# Reshaping a minibinder for mycothiol acetyltransferase

An arginine stands on a helix of mycothiol acetyltransferase, with a leucine one turn before it, an aspartate one turn after, and a strand edge close by. This surface is our site, and we approach it with a 66-residue minibinder.

The target: MNSAPAPLVRRLAPEDAPALRQLRLDALRETPEAFGSSYEEEHTLTLEDIRGWIAPADDSAMFGVFAGDALAGIIGVARQRKLKMRHKAHVWSVYVAPPWRGRGLARLLMRAAIDHAAAMRGVRTVQLSVTANNAAACQLYASLGFEQYGHEQEALCVNGTLYDELLMALPLPGR

The starting binder: MNAADKPNSIPSEEESRLLAELGYRALTDPEFKRRLKEEYGIEIHPLPDGIFSVRFRGHTLYYFAQ

Modelled complex:
Amino acid sequence: MNSAPAPLVRRLAPEDAPALRQLRLDALRETPEAFGSSYEEEHTLTLEDIRGWIAPADDSAMFGVFAGDALAGIIGVARQRKLKMRHKAHVWSVYVAPPWRGRGLARLLMRAAIDHAAAMRGVRTVQLSVTANNAAACQLYASLGFEQYGHEQEALCVNGTLYDELLMALPLPGR
Amino acid sequence: MNAADKPNSIPSEEESRLLAELGYRALTDPEFKRRLKEEYGIEIHPLPDGIFSVRFRGHTLYYFAQ
């Protein structure tokens, strides 16, 4: 018998909303510079609001990595809504909770998101932004084949501190 | 429609563990992989970076290959 369950990634469903909400709020408090949103903006969201993020949809999904019953990390992937931009998808909300770091779980989450975007007919690229000083995340994304295409100076202001972001993209095979 | 016809149910923890074990074997046994798909509707797809996916009953699960 295994002493620890193998981690797995799957798409989040509405019944995952309580765990998602808690983990998302934890992420916003721990590393506010890693996200465009804030704890202050999101702590008043209801479980119904969060269920809306993970309701079945063709153009978006969130995935969670689970160790047994524990939701250890999350990622979002969404197709651009504007008609002229529908060939692009973006990744957002990449987070692995501190006890679960150093085990490759962010890579497993990223692979699931990329695989999902590749199944969206007509999507030709996946994009993301990442805080420029986050060397570990930048190295992870580069190792997955993402290439920087831009640098947004002063992209976020968090408690008076300005943070730059790198803009990165991964081309996908056409479908 | 009855409970036995819930093809989009999230696999249980035990089912997920079994699917992982089937995947580990299927990665090195092409005949077993083919039988899983044809007889049970279980698709195993190798992915880069030592990862594979399992598609079953409308769900996709992602695992490290180990």
């Amino acid at each position: 018998m295994n002493s620890a369950p193998a981690p797995l990634v799957r798409r989040l469903a509405p019944e995952d909303a309580p765990a998602l909400r808690q983990l998302r709020l934890d992420a916003l408090r721990e590393t506010p510079e890693a996200f465009g949103s804030s704890y202050e903006e999101e702590h008043t969201l209801t479980l119904e609001d969060i269920r809306g993020w993970i309701a079945p949809a063709d153009d978006s999904a969130m995935f969670g990595v689970f160790a047994g019953d524990a939701l250890a990390g999350i990622i979002g992937v969404a197709r651009q809504r504007k008609l002229k931009m529908r060939h692009k998808a973006h990744v957002w909300s990449v987070y692995v909770a501190p006890p679960w770091r150093g085990r490759g779980l962010a890579r497993l989450l990223m692979r699931a998101a990329i695989d999902h975007a590749a199944a969206m007919r007509g999507v030709r690229t996946v994009q993301l932004s990442v805080t420029a000083n986050n060397a570990a995340a930048c190295q992870l994304y580069a190792s997955l084949g993402f290439e920087q295409y831009g640098h947004e100076q002063e992209a976020l202001c968090v408690n008076g501190t300005l943070y730059d972001e790198l803009l990165m993209a991964l081309p996908l095979p056409g479908r | 429609m009855n409970a036995a016809d819930k093809p989009n149910s999230i696999p249980s923890e035990e089912e997920s563990r079994l699917l992982a074990e089937l995947g580990y074997r299927a990665l090195t046994d092409p005949e077993f992989k083919r039988r899983l798909k044809e007889e049970y509707g279980i698709e195993i797809h190798p992915l880069p970076d030592g990862i594979f996916s399992v598609r079953f009953r409308g769900h996709t699960l992602y695992y490290f290959a180990q």

Every structure here is computed, and every change in binding is a prediction that no experiment has checked.

That arginine is the target's R111. At the start, it is surrounded by the binder's L47, P48, I51 and D49, the last forming a salt bridge. The binder's third strand, carrying L61 to F64, runs beside the target's P7 to V9. We compare each mutant with the best design so far, which we call the reference.

## 1. E13K and Y62I

With E13K and Y62I together, predicted affinity for the target decreases sharply. The mutant cannot be placed reliably. Lysine should relieve the repulsion between the binder's E13 and the target's D69. Isoleucine, however, cannot replace Y62's side-chain hydrogen bond to the target's D115. That loss is a plausible cause, though the mutations are not separated.

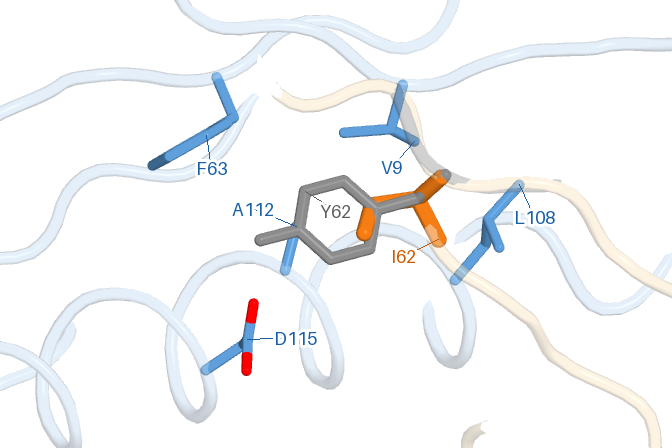
Y62I laid onto the reference pose near the target's V9, L108, A112 and D115, with the old side chain gray, the new one orange and target residues blue. Here and below, any dashes link polar atoms that lie close in one sampled model; a bond that most other predictions lack is treated as absent in the text.

## 2. F64R

After F64R, modelled binding deteriorates. The phenylalanine lies against the target's P7, G104 and L108, while arginine keeps only L108. A charged side chain probably suits this largely nonpolar patch poorly.

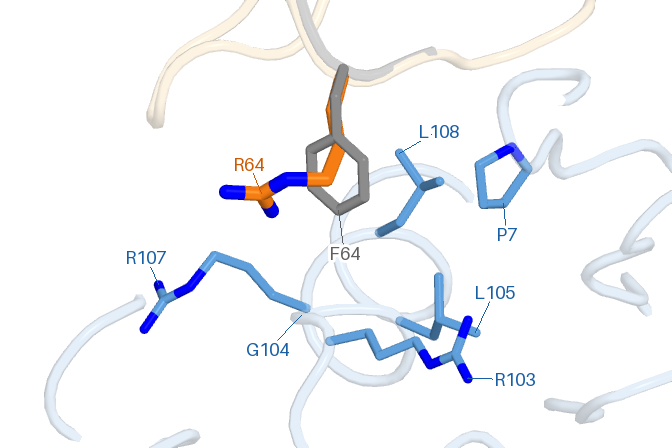
F64R beside the target's P7, G104 and L108.

## 3. Y63F

Y63F is likely beneficial for binding, and becomes the reference. Either ring rests on the target's L8, and the binder's L61 now also meets the target's R10. Removing the hydroxyl may make the ring a better neighbor for leucine.

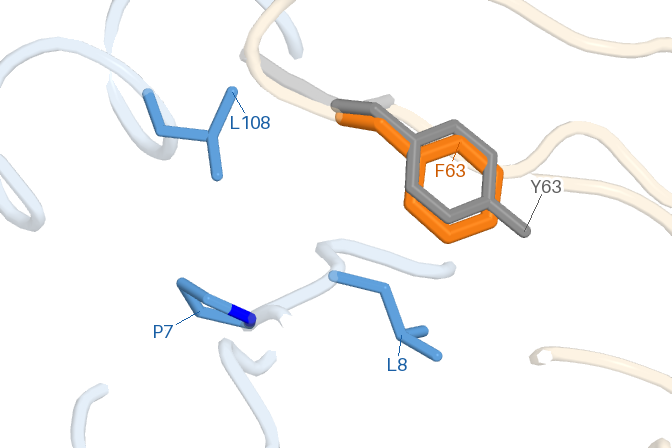
Y63F with the target's P7, L8 and L108.

## 4. S16P

Following S16P, computed affinity decreases. Serine only grazes the target's L8. Proline makes fuller contact, but the binder's L61 loses the target's R10. Proline also lacks a backbone NH, so it may disturb the binder's first helix.

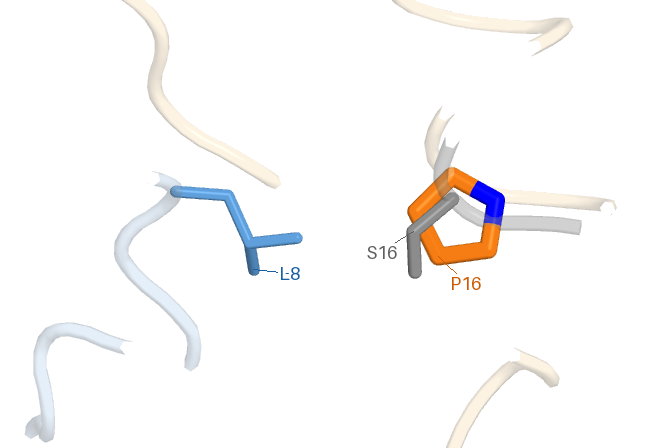
S16P next to the target's L8.

## 5. K6F and F64L

After K6F and F64L, predicted binding improves, and we carry both forward. Position 6 makes no lasting target contact with either residue. L64 keeps the target's L108 while giving up P7 and G104. Elsewhere, the binder's I51 gains the target's R107 and Y62 gains L108, while I10 loses A13 and L61 loosens from R10. A smaller side chain at 64 may let the binder settle against the helix, but we cannot divide the credit.

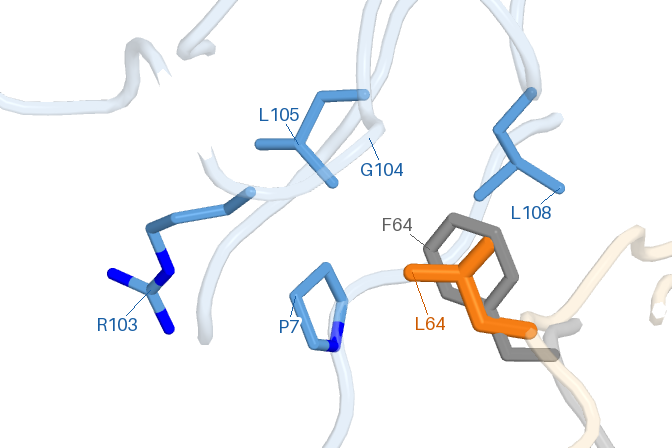
F64L among the target's P7, G104, L105 and L108.

## 6. S16E and L64R

The pair S16E and L64R is likely very detrimental to binding. No dependable complex emerges. In the reference pose, these charges would land near two target leucines, glutamate by L8 and arginine by L108. The result fits F64R, although glutamate may contribute too.

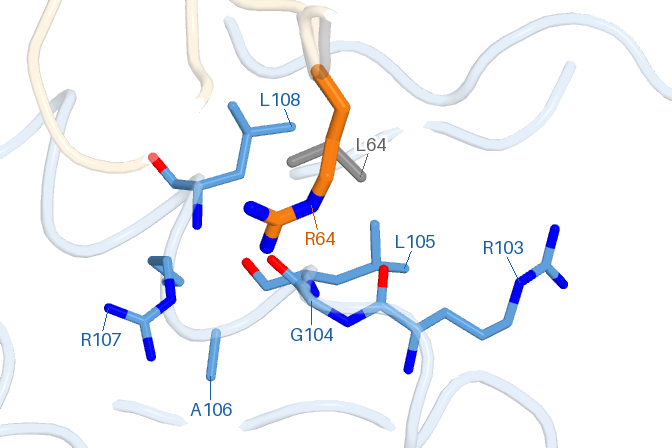
L64R laid onto the reference pose near the target's R103, G104, R107 and L108.

## 7. I10V

With I10V, predicted affinity is maintained, and the reference keeps isoleucine. The shorter valine still touches the target's R10 but lets go of E15, so that second contact appears to matter little.

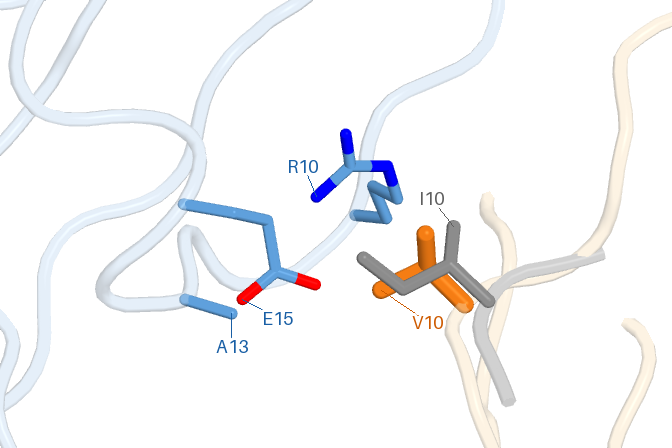
I10V beside the target's R10, A13 and E15.

## 8. I10D and R17S

After I10D and R17S, modelled binding deteriorates greatly. The aspartate forms a salt bridge with the target's R10, yet it also sits near the target's acidic E15 and D16. Position 17 merely brushes the target's P5, before and after. Repulsion may outweigh the new bridge, although the serine's share is unknown.

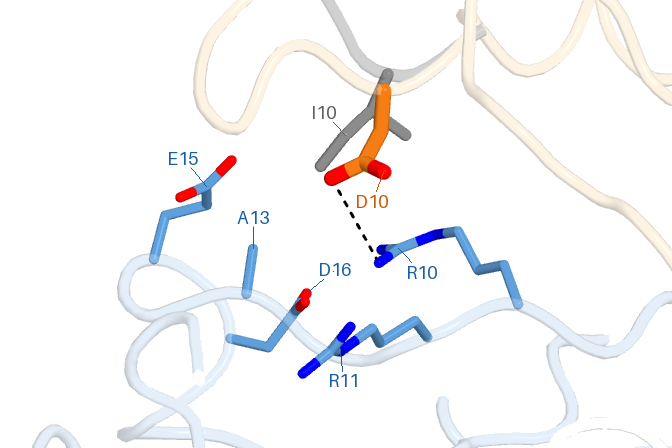
I10D among the target's R10, E15 and D16.

## 9. L61A and L64M

Together, L61A and L64M are likely to harm binding severely. L61 lightly touches the target's L8, V9 and R10, whereas alanine skims just the first two. Methionine still meets the target's L108, but the binder's Y62 loses it. Either mutation could be unsettling the third strand.

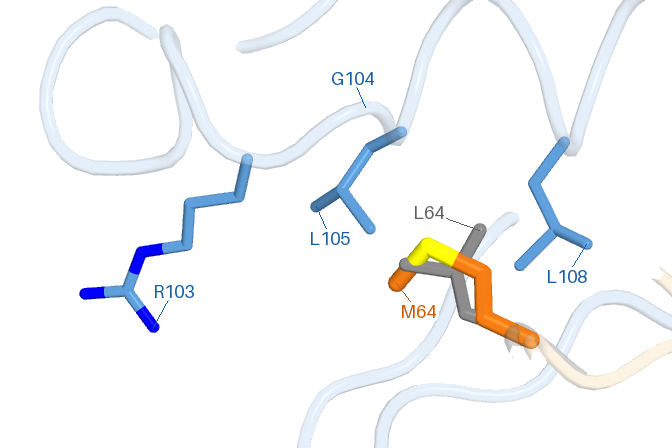
L64M near the target's G104, L105 and L108.

## 10. L61V

Following L61V, computed affinity decreases. Valine sits against the target's L8, and other contacts rearrange. The binder's I10 trades the target's R10 and E15 for A13, and F63 loses L8. Meanwhile the binder's R17 forms a salt bridge with D69, and its Y24 reaches A6. Leucine's length may help hold the original arrangement, which would also fit the alanine mutant.

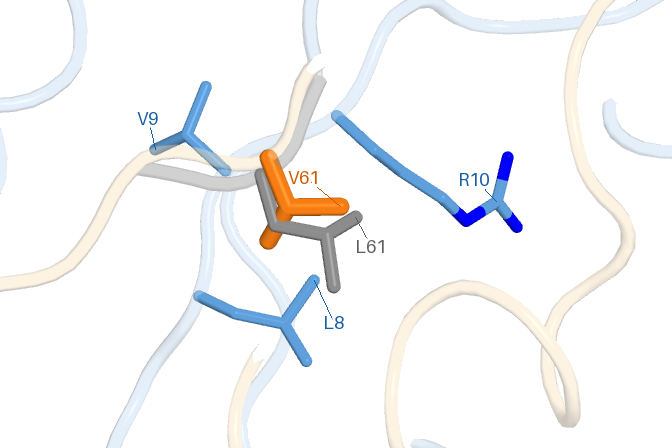
L61V alongside the target's L8, V9 and R10.

## 11. R17A

After R17A, predicted binding remains comparable, so the reference stands. Only a glancing contact with the target's P5 disappears. The arginine seems dispensable, which points toward I10D as the larger problem in mutant 8.

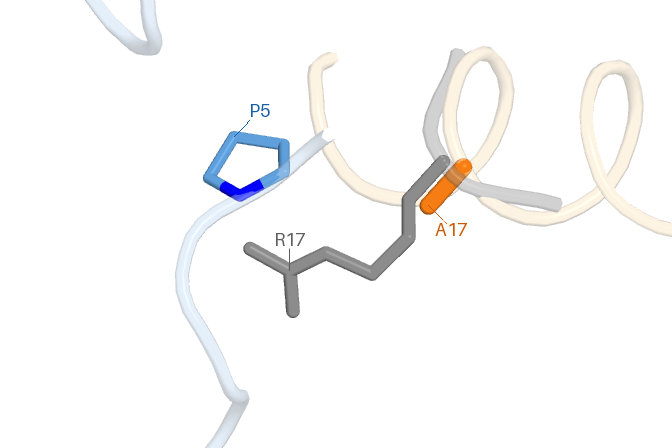
R17A near the target's P5.

## 12. F63H

F63H is likely highly detrimental to binding. The model finds no convincing placement for it. Histidine keeps a ring but puts polar nitrogens where phenylalanine covers the target's L8. Taken with Y63F, this suggests that the least polar ring fits best.

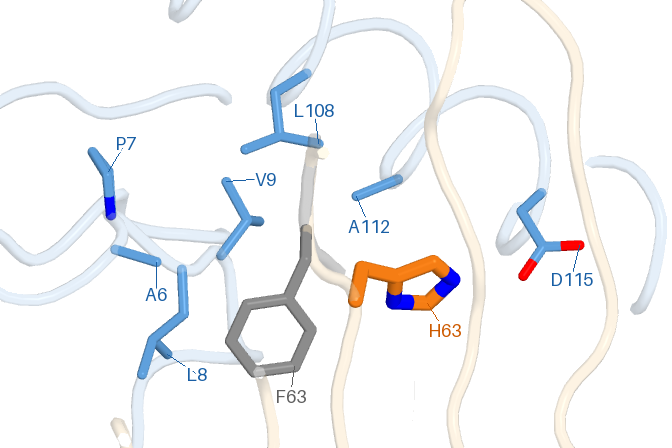
F63H laid onto the reference pose near the target's P7, L8 and V9.

## 13. T60L

With T60L, predicted affinity decreases. Both residues only skirt the target's V9 and R10, so the contacts offer no explanation. Threonine's branched shape favors strands, and the cost may lie within the binder.

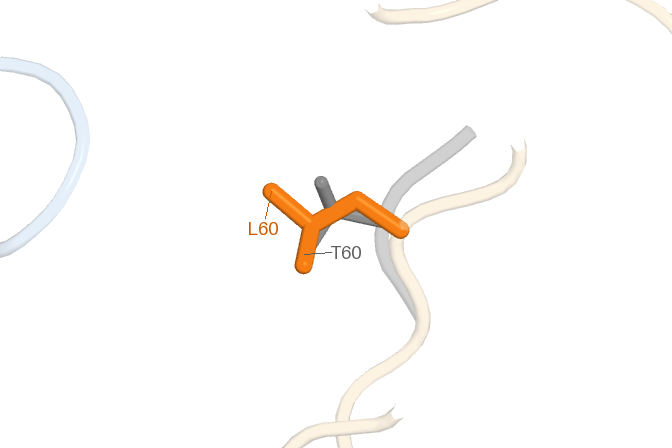
T60L, with no target residue near enough to draw.

## 14. I51W

After I51W, modelled binding deteriorates steeply. The position of the binder becomes uncertain. Isoleucine nestles among the target's R107, L108 and R111, where arginine stems offer nonpolar surface alongside the leucine. Tryptophan is probably too large for that space.

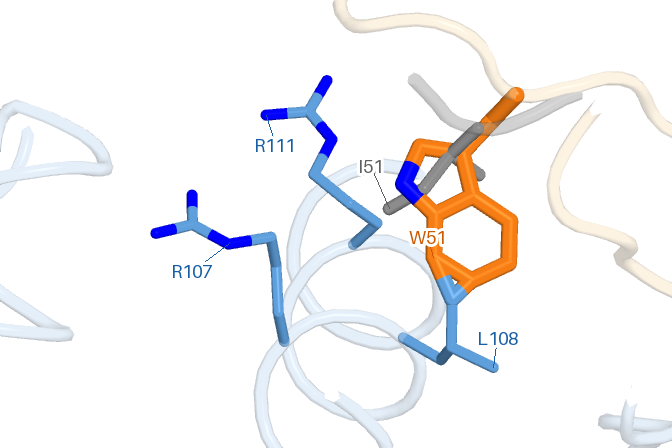
I51W against the target's R107, L108 and R111.

## 15. F6R and L47Y

F6R with L47Y is likely beneficial for binding, and both enter the reference. Position 6 still has no steady partner on the target. Y47 keeps leucine's contact with the target's R111 and extends to D115, making a hydrogen bond. The binder's Y62 gains R111 as P48 loses it. The new bond is an appealing explanation, but neither mutation is tested alone.

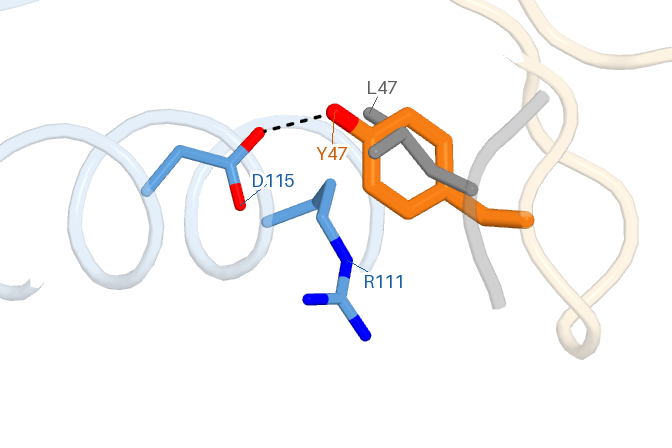
L47Y with the target's R111 and D115.

## 16. Y62R

Following Y62R, computed affinity falls sharply. No trustworthy arrangement remains. Y62 pairs its backbone with the target's V9, touches V9, L108, R111, A112 and D115, and hydrogen-bonds to D115. Arginine could in principle pair with that aspartate, but it lacks the ring and brings positive charge near R111. As with isoleucine, it probably cannot do all of tyrosine's jobs.

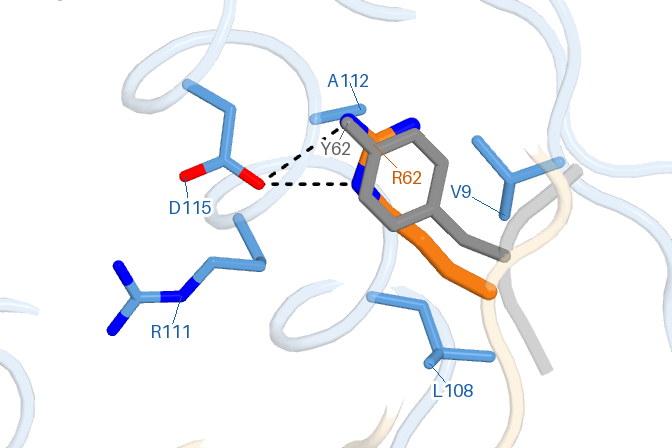
Y62R laid onto the reference pose among the target's V9, L108, R111, A112 and D115.

## 17. I51D

After I51D, predicted binding deteriorates greatly. Aspartate forms a salt bridge with the target's R107 and keeps L108, but loses R111. The binder's D49 also bridges to R107, and L64 gains G104 and L105. These additions apparently cannot repay the cost of putting a charge against L108. With I51W, this suggests a spot selective for both size and nonpolar character.

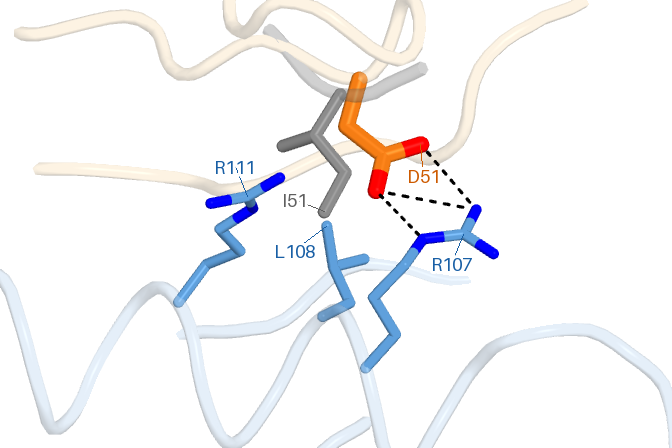
I51D beside the target's R107, L108 and R111.

## 18. T60M

T60M is likely detrimental to binding. Methionine, like threonine, makes only faint contact with the target's V9 and R10, leaving the result unexplained by the interface. Losing a strand-favoring residue would fit both this mutant and T60L.

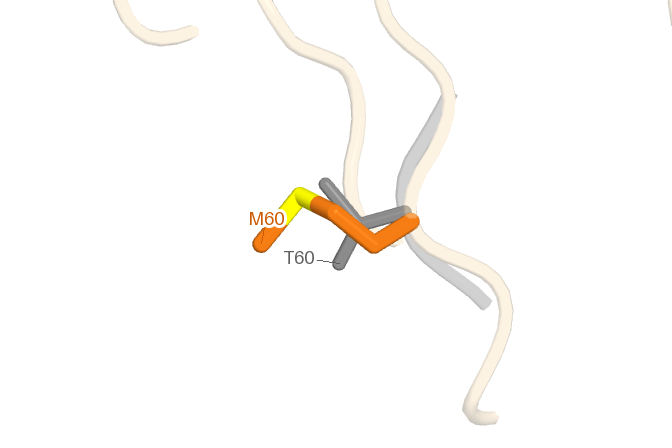
T60M, with no target residue within drawing range.

## What this target asks of a binder

The best design is mutant 15, which differs from the start by K6R, L47Y, Y63F and F64L. Its predicted binding is far better than the start's, and its interface is modelled with confidence.

The final binder: MNAADRPNSIPSEEESRLLAELGYRALTDPEFKRRLKEEYGIEIHPYPDGIFSVRFRGHTLYFLAQ

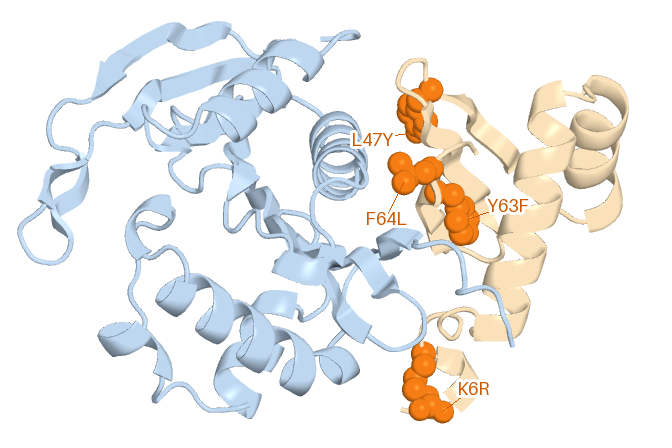
The final complex, with the target pale blue, the binder pale orange and the side chains that differ from the start as orange spheres.

The predictions favor a binder that pairs a strand with the target's V9 and covers the helix face from R107 to D115. Tyrosine at binder position 62 joins these two surfaces, and the best design adds a tyrosine at 47, so that both hydrogen-bond to the target's D115. The binder's D49 keeps its salt bridge with R111, though no mutant tests it.

Around the target's leucines, the predictions favor nonpolar side chains of the right size: the binder's I51 and L64 against L108, and F63 against L8. They also favor keeping L61 and T60. At the margins, binder position 10 accepts isoleucine or valine, and position 17 tolerates alanine.

They argue against charge at binder positions 51, 62 and 64, tryptophan at 51, histidine at 63, proline at 16 and, less certainly, aspartate at 10. The target's arginines make acidic residues tempting, yet both mutants that introduce an aspartate gain a salt bridge and are predicted to bind far more weakly.